# Shaping a nanobody against a Rho guanine nucleotide exchange factor 11 chimera

A leucine sits near the start of a helix, a greasy side chain between a histidine and a glutamate. That helix, a neighboring strand and the loops around them form a site on our target, a chimera of Rho guanine nucleotide exchange factor 11 and C-X-C chemokine receptor type 2.

Target sequence: MTGLVQRCVIIQKDQHGFGFTVSGDRIVLVQSVRPGGAAMKAGVKEGDRIIKVNGTMVTNSSHLEVVKLIKSGAYVALTLLGSSTSTTL

The binder is a 119-residue nanobody, which starts as: EVQLQESGGGLVQAGGSLRLSCAASGRTFSINAMGWFRQAPGKEREFVAEIRWSSGRTYYADSVKGRFTISRDNAKNTVYLQMNSLKPEDTAVYYCAAELIGSVDDYYWGQGTQVTVSS

Structure prediction before any mutation:
């Protein structure tokens, strides 16, 4: 069984920030996640697609636009679209 | 540890053109993306244009498509915004932004340059 799973995570910035990077042109993906960082602890995984930032749809947003929204506060709520249940590989 | 310096703003009549520049200095080897945002009085800072450093792909806000062109000079670590067919609603402070490779937390702003379009 395969498919994409949508989920929401809340990341609280720590003293080293949120602890992830993003990539993509029209589809913004989590590129890397810092080991032991806030994003990893919140369950963010490489390859997750960012669908919403703080409830705002970003599926037609640029990379810099998405990053601006993420940095707007001390925490961020992300709606993520991840790989299917196979993320348990 | 990246400094961004905008230039090229000014007063221009509607229908006119301006070219903005943003030069990056400091840890420029790590640049992932650069772009432009703008903020009109009493409004939130809004996205204008972006160029991705590795691919060279460009992105524009719907309000500026066909009128504005973003480009870059890799050797100078400089990004440009060519603004054509300017309208009074383009009046704003234009900010350069850069994101460095490593995390979303390495995101930098310039000081801004004023663009005023008179009718």
């Amino acid at each position: 069984m395969t498919g994409l799973v949508q989920r929401c995570v809340i990341i609280q910035k720590d003293q080293h920030g949120f602890g992830f990077t993003v990539s993509g042109d029209r589809i913004v993906l989590v590129q890397s996640v810092r080991p032991g960082g806030a994003a990893m602890k919140a369950g963010v995984k490489e390859g997750d697609r960012i669908i919403k930032v703080n409830g705002t749809m970003v599926t037609n947003s640029s990379h810099l636009e998405v990053v601006k929204l993420i940095k707007s506060g001390a925490y961020v709520a992300l709606t993520l679209l991840g790989s299917s249940t196979s993320t348990t590989l | 540890e990246v400094q961004l310096q905008e230039s090229g703003g000014g007063l221009v009549q509607a229908g006119g053109s301006l070219r903005l520049s943003c030069a990056a200095s400091g840890r420029t080897f790590s640049i992932n993306a650069m772009g432009w945002f703008r903020q009109a009085p009493g409004k939130e800072r809004e996205f204008v244009a972006e160029i991705r450093w590795s691919s060279g792909r460009t992105y524009y806000a719907d309000s500026v498509k066909g009128r504005f062109t973003i480009s870059r000079d890799n050797a100078k670590n400089t990004v440009y915004l060519q603004m054509n067919s300017l309208k009074p609603e383009d009046t704003a402070v234009y900010y350069c932004a850069a994101e460095l490779i490593g995390s979303v937390d390495d995101y930098y702003w310039g000081q801004g340059t004023q663009v005023t379009v008179s009718s």

Every structure and outcome here is a computed prediction, not a laboratory measurement. Numbering runs sequentially along each chain, without an antibody scheme, and CDR1, CDR2 and CDR3 are the binder's variable loops. Each design makes substitutions in the best binder so far, the working design, and is compared with it.

## Design 1: Asp105→Glu

The starting binder has no reliable modelled position on the target, so Asp105 in CDR3 has no assignable contacts. Does lengthening it to glutamate strengthen predicted binding?

Result: No, predicted binding stays about the same. The pose remains uncertain, and we keep aspartate.

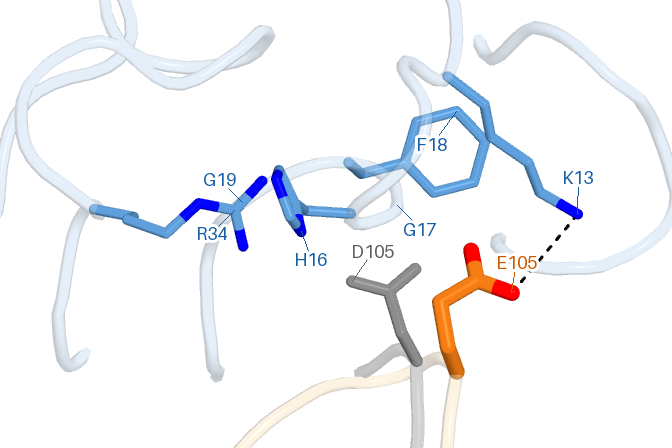
Asp105→Glu, with the old side chain gray, the new one orange, and target residues including His16, Gly17 and Phe18 blue. Here and below, any dashes link polar atoms that lie close in one sampled model; the discussion ignores those that don't recur across predictions.

## Design 2: Val104→Gln

Val104, also in CDR3, likewise has no known partner. Does the polar glutamine variant enhance modelled binding?

Result: No, it reduces modelled binding. Neither version settles into a pose, so contacts cannot tell us why. Valine stays.

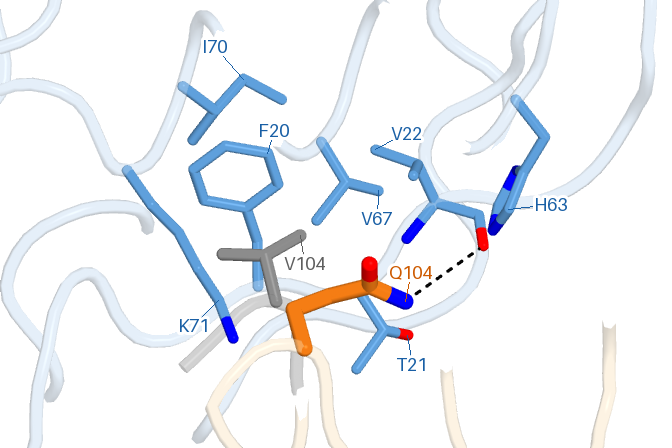
Val104→Gln, shown with target Phe20, Val22, Val67 and Ile70.

## Design 3: Gly35→Thr, Ser103→Thr, Asp105→Asn and Tyr107→Ser

One substitution falls in CDR1 and three in CDR3, all at positions without established contacts. Do they bring about stronger predicted binding?

Result: No, predicted binding weakens, and we drop all four. The binder is still unplaced, and no single substitution can take the blame.

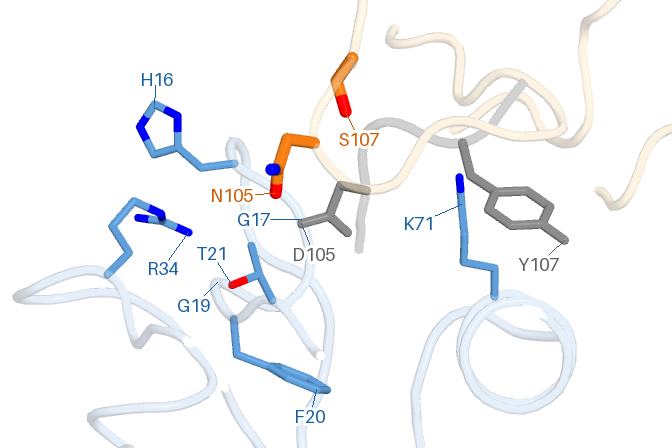
Asp105→Asn and Tyr107→Ser, with target residues including Gly17, Phe20 and Lys71.

## Design 4: Ile101→Arg

Hydrophobic Ile101 in CDR3, with no defined partner, becomes a long, positively charged arginine. Would you expect this to loosen the binder's hold?

Result: No, the predicted hold tightens, and this becomes the working design. A credible pose appears, although Arg101 only grazes target Thr21 and Gln31. Such light contact does not explain the gain; perhaps arginine suits an exposed position better than isoleucine.

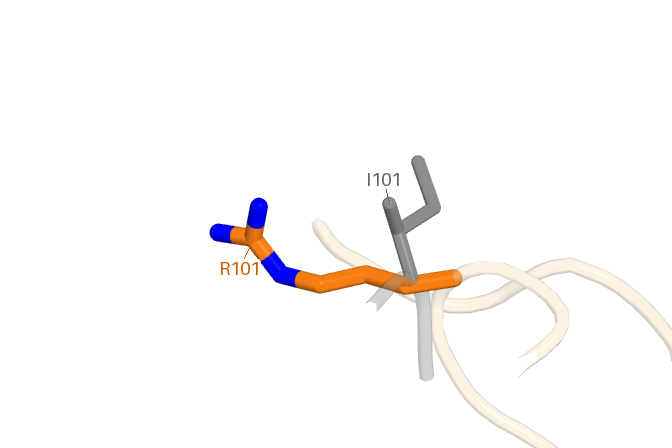
Ile101→Arg, with no target residue near enough to draw.

## Design 5: Gly102→Val

Gly102 in CDR3 forms a backbone-to-backbone hydrogen bond with target Val22. Would valine here be a step backward?

Result: Yes, predicted binding worsens greatly, and the pose becomes unreliable. A branched side chain probably hinders the close approach or backbone shape that glycine allows. We keep glycine.

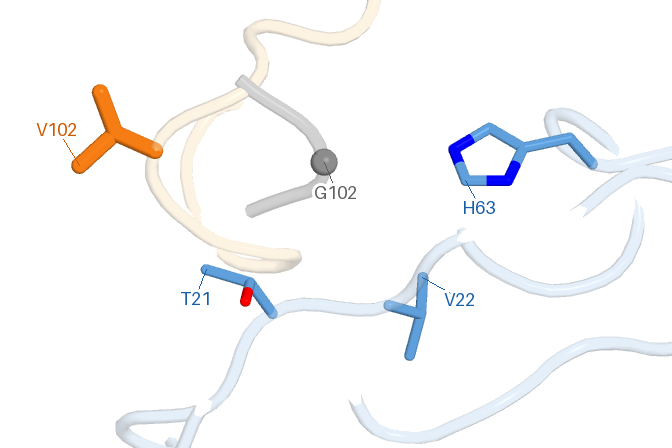
Gly102→Val overlaid on the earlier pose, with target Thr21, Val22 and His63.

## Design 6: Ala98→Val

Ala98, at the base of CDR3, makes no lasting contact with the target. Does the larger valine strengthen computed binding?

Result: No, computed binding hardly moves, so alanine stays. Valine finds no steady partner either, which may explain the indifference, though binder Glu99 stops resting against target Val67.

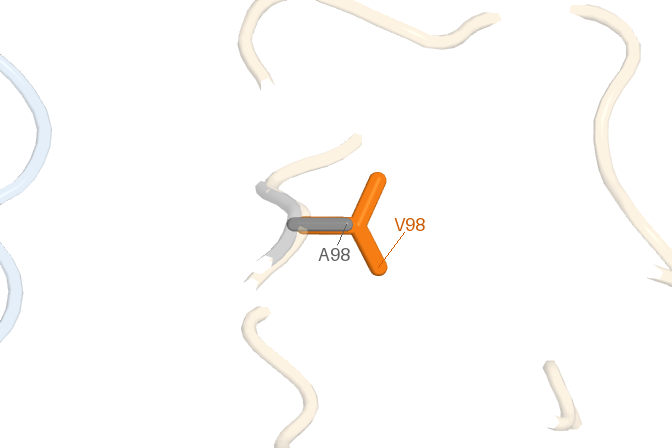
Ala98→Val, with no target residue within drawing range.

## Design 7: Arg52→Glu

Arg52 in CDR2 hydrogen-bonds to the backbone of target Gly24 and lies against target His63. Does reversing its charge with glutamate enhance predicted binding?

Result: No, it sharply reduces predicted binding and leaves no dependable pose, so arginine remains. Glutamate cannot donate hydrogen bonds as arginine does, and nearby target Asp25 may repel it.

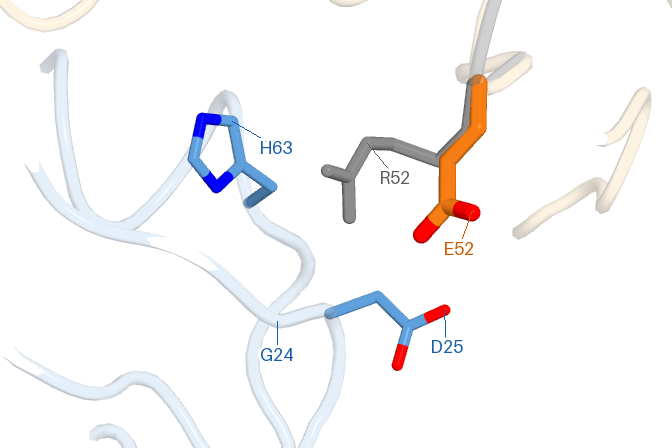
Arg52→Glu overlaid on the earlier pose, with target Gly24, Asp25 and His63.

## Design 8: Ala33→Ser

Ala33 in CDR1 rests on target Leu64. Does serine's added hydroxyl bring about stronger modelled binding?

Result: No; modelled binding roughly matches the working design, which we keep. Serine still meets Leu64, presumably because it is small enough to fit, while binder Val104 loses touch with target Val67.

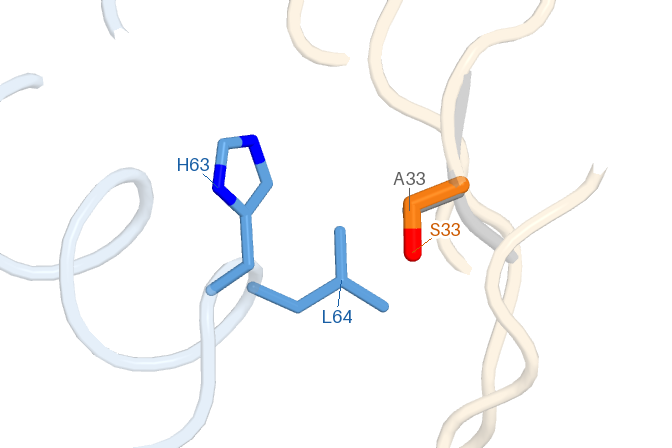
Ala33→Ser beside target His63 and Leu64.

## Design 9: Glu99→Leu

Glu99 in CDR3 hydrogen-bonds to target His63 and presses against both it and target Val67. Would you expect leucine, which cannot make that bond, to loosen the hold?

Result: No, the predicted hold becomes far tighter, giving a new working design. Leu99 keeps the Val67 contact. Binder Arg52 now bonds to His63 and binder Ala97 meets target Leu64, while binder Tyr59 leaves target Asp25 and binder Val104 leaves target Val22 and Ile70. Burying a charge beside a valine is costly, and leucine probably removes that cost.

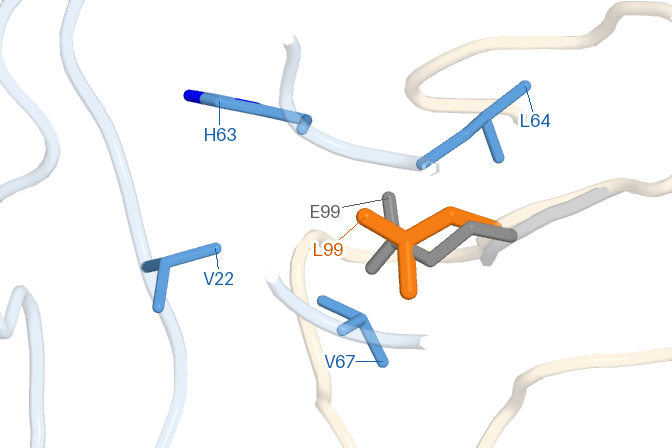
Glu99→Leu among target Val22, His63, Leu64 and Val67.

## Design 10: Asn32→Lys, Gly35→Ser, Asp105→Arg and Tyr107→His

In CDR1, Asn32 hydrogen-bonds to target His63, and Gly35 brushes target Leu64. Asp105 touches target Gly17 and bonds to the backbone of target Phe18 and Gly19. Tyr107 lies along target Leu64, Val67, Lys68 and Lys71, bonding to the Leu64 backbone. Would replacing all four be a step backward?

Result: Yes, predicted binding is far worse, with no trustworthy pose, and we discard the set. Backbone NH groups suit aspartate much better than arginine, which is one possible cause among several.

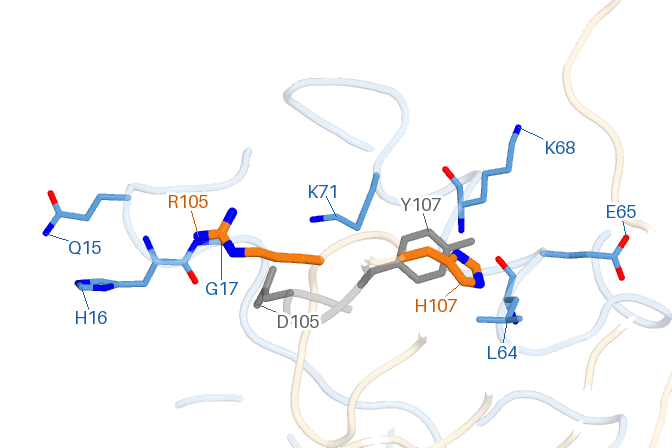
Asp105→Arg and Tyr107→His overlaid on the earlier pose, with target residues including Gly17, Leu64 and Lys68.

## Design 11: Ala33→Ser

Ala33 still touches target Leu64, but the binder now carries Leu99. Does serine strengthen predicted binding in this setting?

Result: No, predicted binding stays about the same, and the working design stands. Serine preserves the Leu64 contact, while binder Arg52 loses its bond to target His63. The hydroxyl seems to add nothing useful.

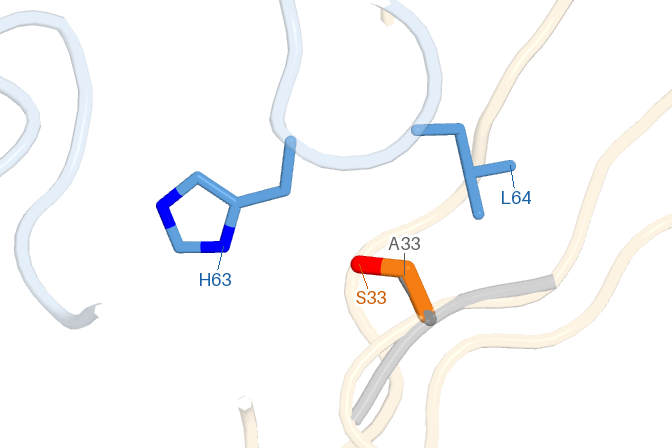
Ala33→Ser, shown with target His63 and Leu64.

## Design 12: Glu50→Asn, Tyr59→Arg, Val104→Phe and Asp105→Lys

In CDR2, Glu50 hydrogen-bonds to target Ser62 and the backbone of target His63 and Leu64, while Tyr59 leans on Ser62. Val104 nestles against target Phe18, Phe20 and Val67, pairing backbones with Phe20, and Asp105 holds the target's Gly17–Gly19 loop. Does this variant enhance modelled binding?

Result: No, modelled binding falls steeply and the pose is no longer clear, so none is kept. Removing two acids that accept backbone hydrogen bonds could be responsible, as could crowding by phenylalanine; we cannot separate the effects.

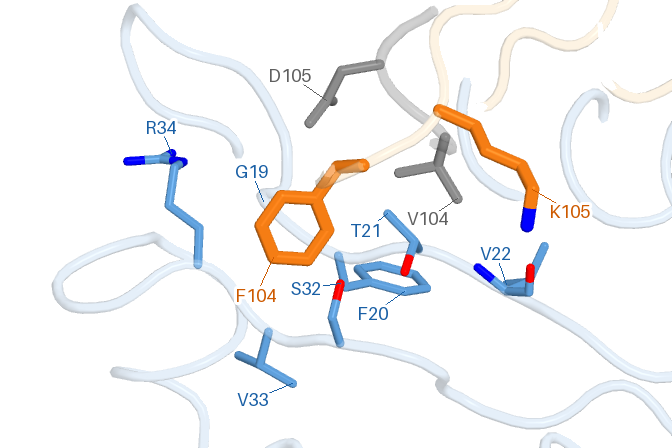
Val104→Phe and Asp105→Lys overlaid on the earlier pose, with target residues including Gly19, Phe20 and Arg34.

## Design 13: Ala98→Val

Ala98 now makes glancing contact with target Leu64. Does valine bring about stronger predicted binding than the working design's?

Result: No; the prediction is about level, and we keep alanine. Valine also only skims Leu64, suggesting that its extra bulk adds little to the interface.

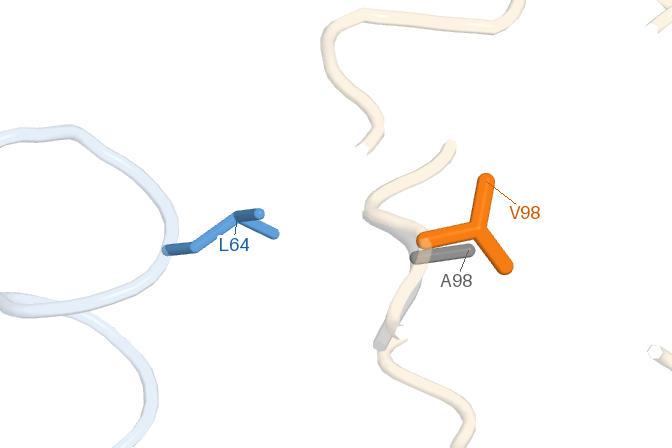
Ala98→Val near target Leu64.

## Design 14: Asp105→Pro

Asp105 sits against target Gly17 and bonds to the backbone of target Phe18 and Gly19. Would you expect a rigid proline to loosen the hold?

Result: Yes, the predicted hold loosens, so aspartate stays. The pose shifts, putting Pro105 against target Phe20, Val67 and Ile70. Other contacts are traded: binder Phe47 gains target Leu64 as binder Ala33 loses it, and binder Arg52 releases target Gly24. The new packing apparently cannot repay the lost hydrogen bonds.

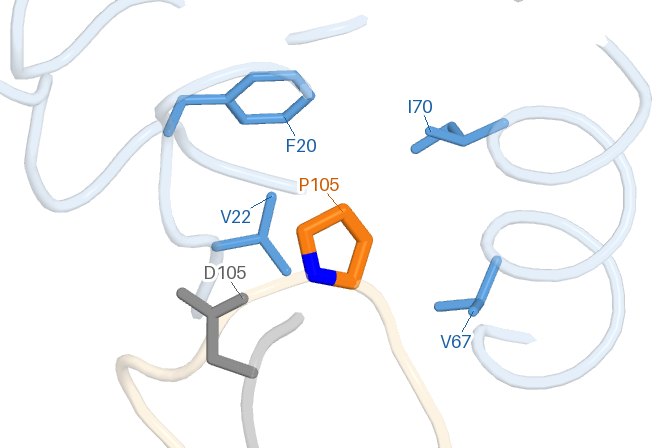
Asp105→Pro, with the old binder overlaid on the new pose beside target Phe20, Val22, Val67 and Ile70.

## Design 15: Gly102→Asp

Gly102 still pairs its backbone with that of target Val22. Would aspartate be a step backward?

Result: Yes, predicted binding worsens severely, and glycine stays. Asp102 retains the backbone bond and adds packing against Val22, but binder Asn32 loses its bond to target His63, and binder Arg52 its salt bridge to target Asp25. Since valine also fares badly, this position probably has little room for a side chain, greasy or charged.

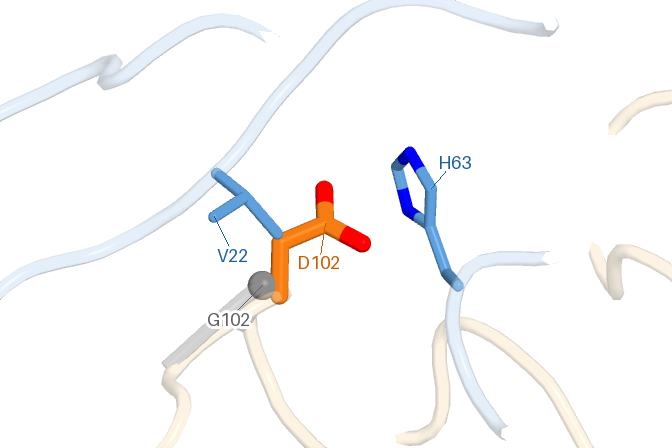
Gly102→Asp beside target Val22 and His63.

## Design 16: Ala33→Ser, Ala98→Val, Asp106→Glu and Tyr107→Phe

Ala33 rests on target Leu64, Ala98 grazes it, and Asp106 in CDR3 has no steady partner. Tyr107 covers target Leu64, Val67, Lys68 and Lys71 and bonds to the Leu64 backbone. Do these substitutions strengthen predicted binding?

Result: Yes, predicted binding strengthens, and all four enter the working design. Phe107 keeps the ring's packing without the hydrogen bond, and contacts at the other three positions are unchanged. Binder Val104 gains target Ile70, while binder Arg52 loses its bond to target His63 and binder Ala97 leaves Leu64.

Ser33 and Val98 each change little alone, which points toward Phe107, Glu106 or the combination. Shedding a partly buried hydroxyl may help, but no design isolates it.

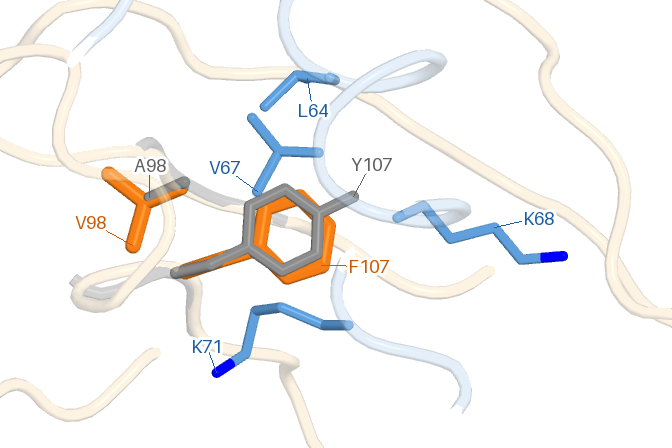
Tyr107→Phe and Ala98→Val, with target Leu64, Val67, Lys68 and Lys71.

## Design 17: Leu99→Tyr

Leu99 lies against target Val67. Does the larger, aromatic tyrosine enhance computed binding?

Result: No, it greatly reduces computed binding, so leucine remains. Tyr99 still meets Val67, and binder Val104 and Phe107 pick up contacts, but binder Asn32 and Ser33 lose theirs with target His63 and Leu64. The ring may wedge CDR1 away from the helix.

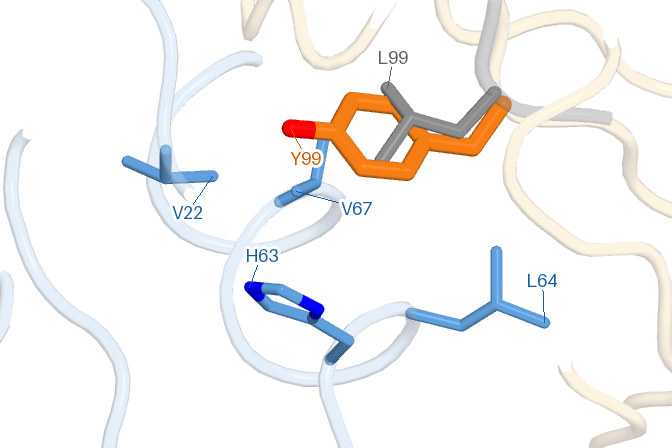
Leu99→Tyr among target Val22, His63, Leu64 and Val67.

## Design 18: Ser33→Ile, Gly35→Arg, Ser103→Asn and Phe107→Leu

Ser33 touches target Leu64 and Gly35 brushes it, Ser103 skims target Phe20 and Thr21, and Phe107 spans the target helix from Leu64 to Lys71. Does this set bring about stronger predicted binding?

Result: No, predicted binding weakens drastically, no reliable pose remains, and we keep none of it. Bulky residues at 33 and 35 may collide with Leu64, though the other substitutions could contribute.

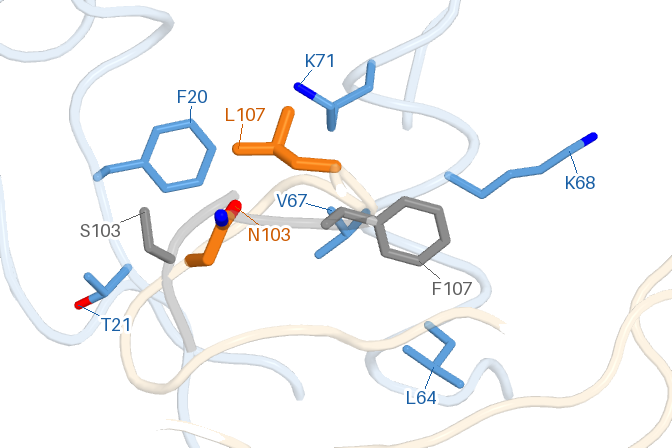
Phe107→Leu and Ser103→Asn overlaid on the earlier pose, with target residues including Phe20, Thr21, Leu64 and Val67.

## The resulting binder

Design 16 is the best overall, carrying Ala33→Ser, Ala98→Val, Glu99→Leu, Ile101→Arg, Asp106→Glu and Tyr107→Phe. It is predicted to bind far better than the start, with a confidently modelled interface.

Its sequence is: EVQLQESGGGLVQAGGSLRLSCAASGRTFSINSMGWFRQAPGKEREFVAEIRWSSGRTYYADSVKGRFTISRDNAKNTVYLQMNSLKPEDTAVYYCAVLLRGSVDEFYWGQGTQVTVSS

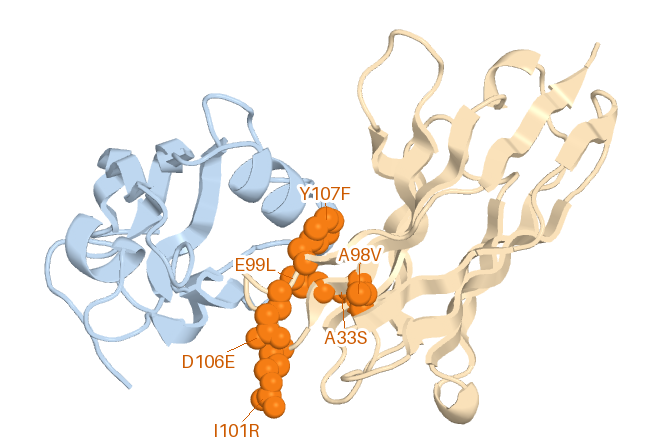
The whole final complex, with the target pale blue, the binder pale orange, and side chains that differ from the start as orange spheres.

## What does this target want from a binder?

Along the target helix, the predictions favor nonpolar side chains of fitting size. Binder Leu99 suits target Val67 far better than glutamate or tyrosine does. The binder's Phe107 ring covers the helix face, joined by framework Phe37 and Trp109, while small residues at binder positions 33 and 35 appear to leave room for target Leu64.

Along the target strand, they favor backbone pairing: binder Gly102 with target Val22, and binder Val104 with target Phe20, its side chain tucked between strand and helix. Arginine is preferred to isoleucine at binder position 101, despite little contact.

Polar anchors surround this core. Binder Glu50 and Asp105 offer acidic groups to the target backbone, binder Asn32 bonds to target His63, and binder Arg52 pairs with target Asp25. The predictions argue against reversing that arginine's charge, adding a side chain at 102, or placing glutamine at 104 or proline at 105. They favor keeping the anchors and fitting the nonpolar surface without overfilling it.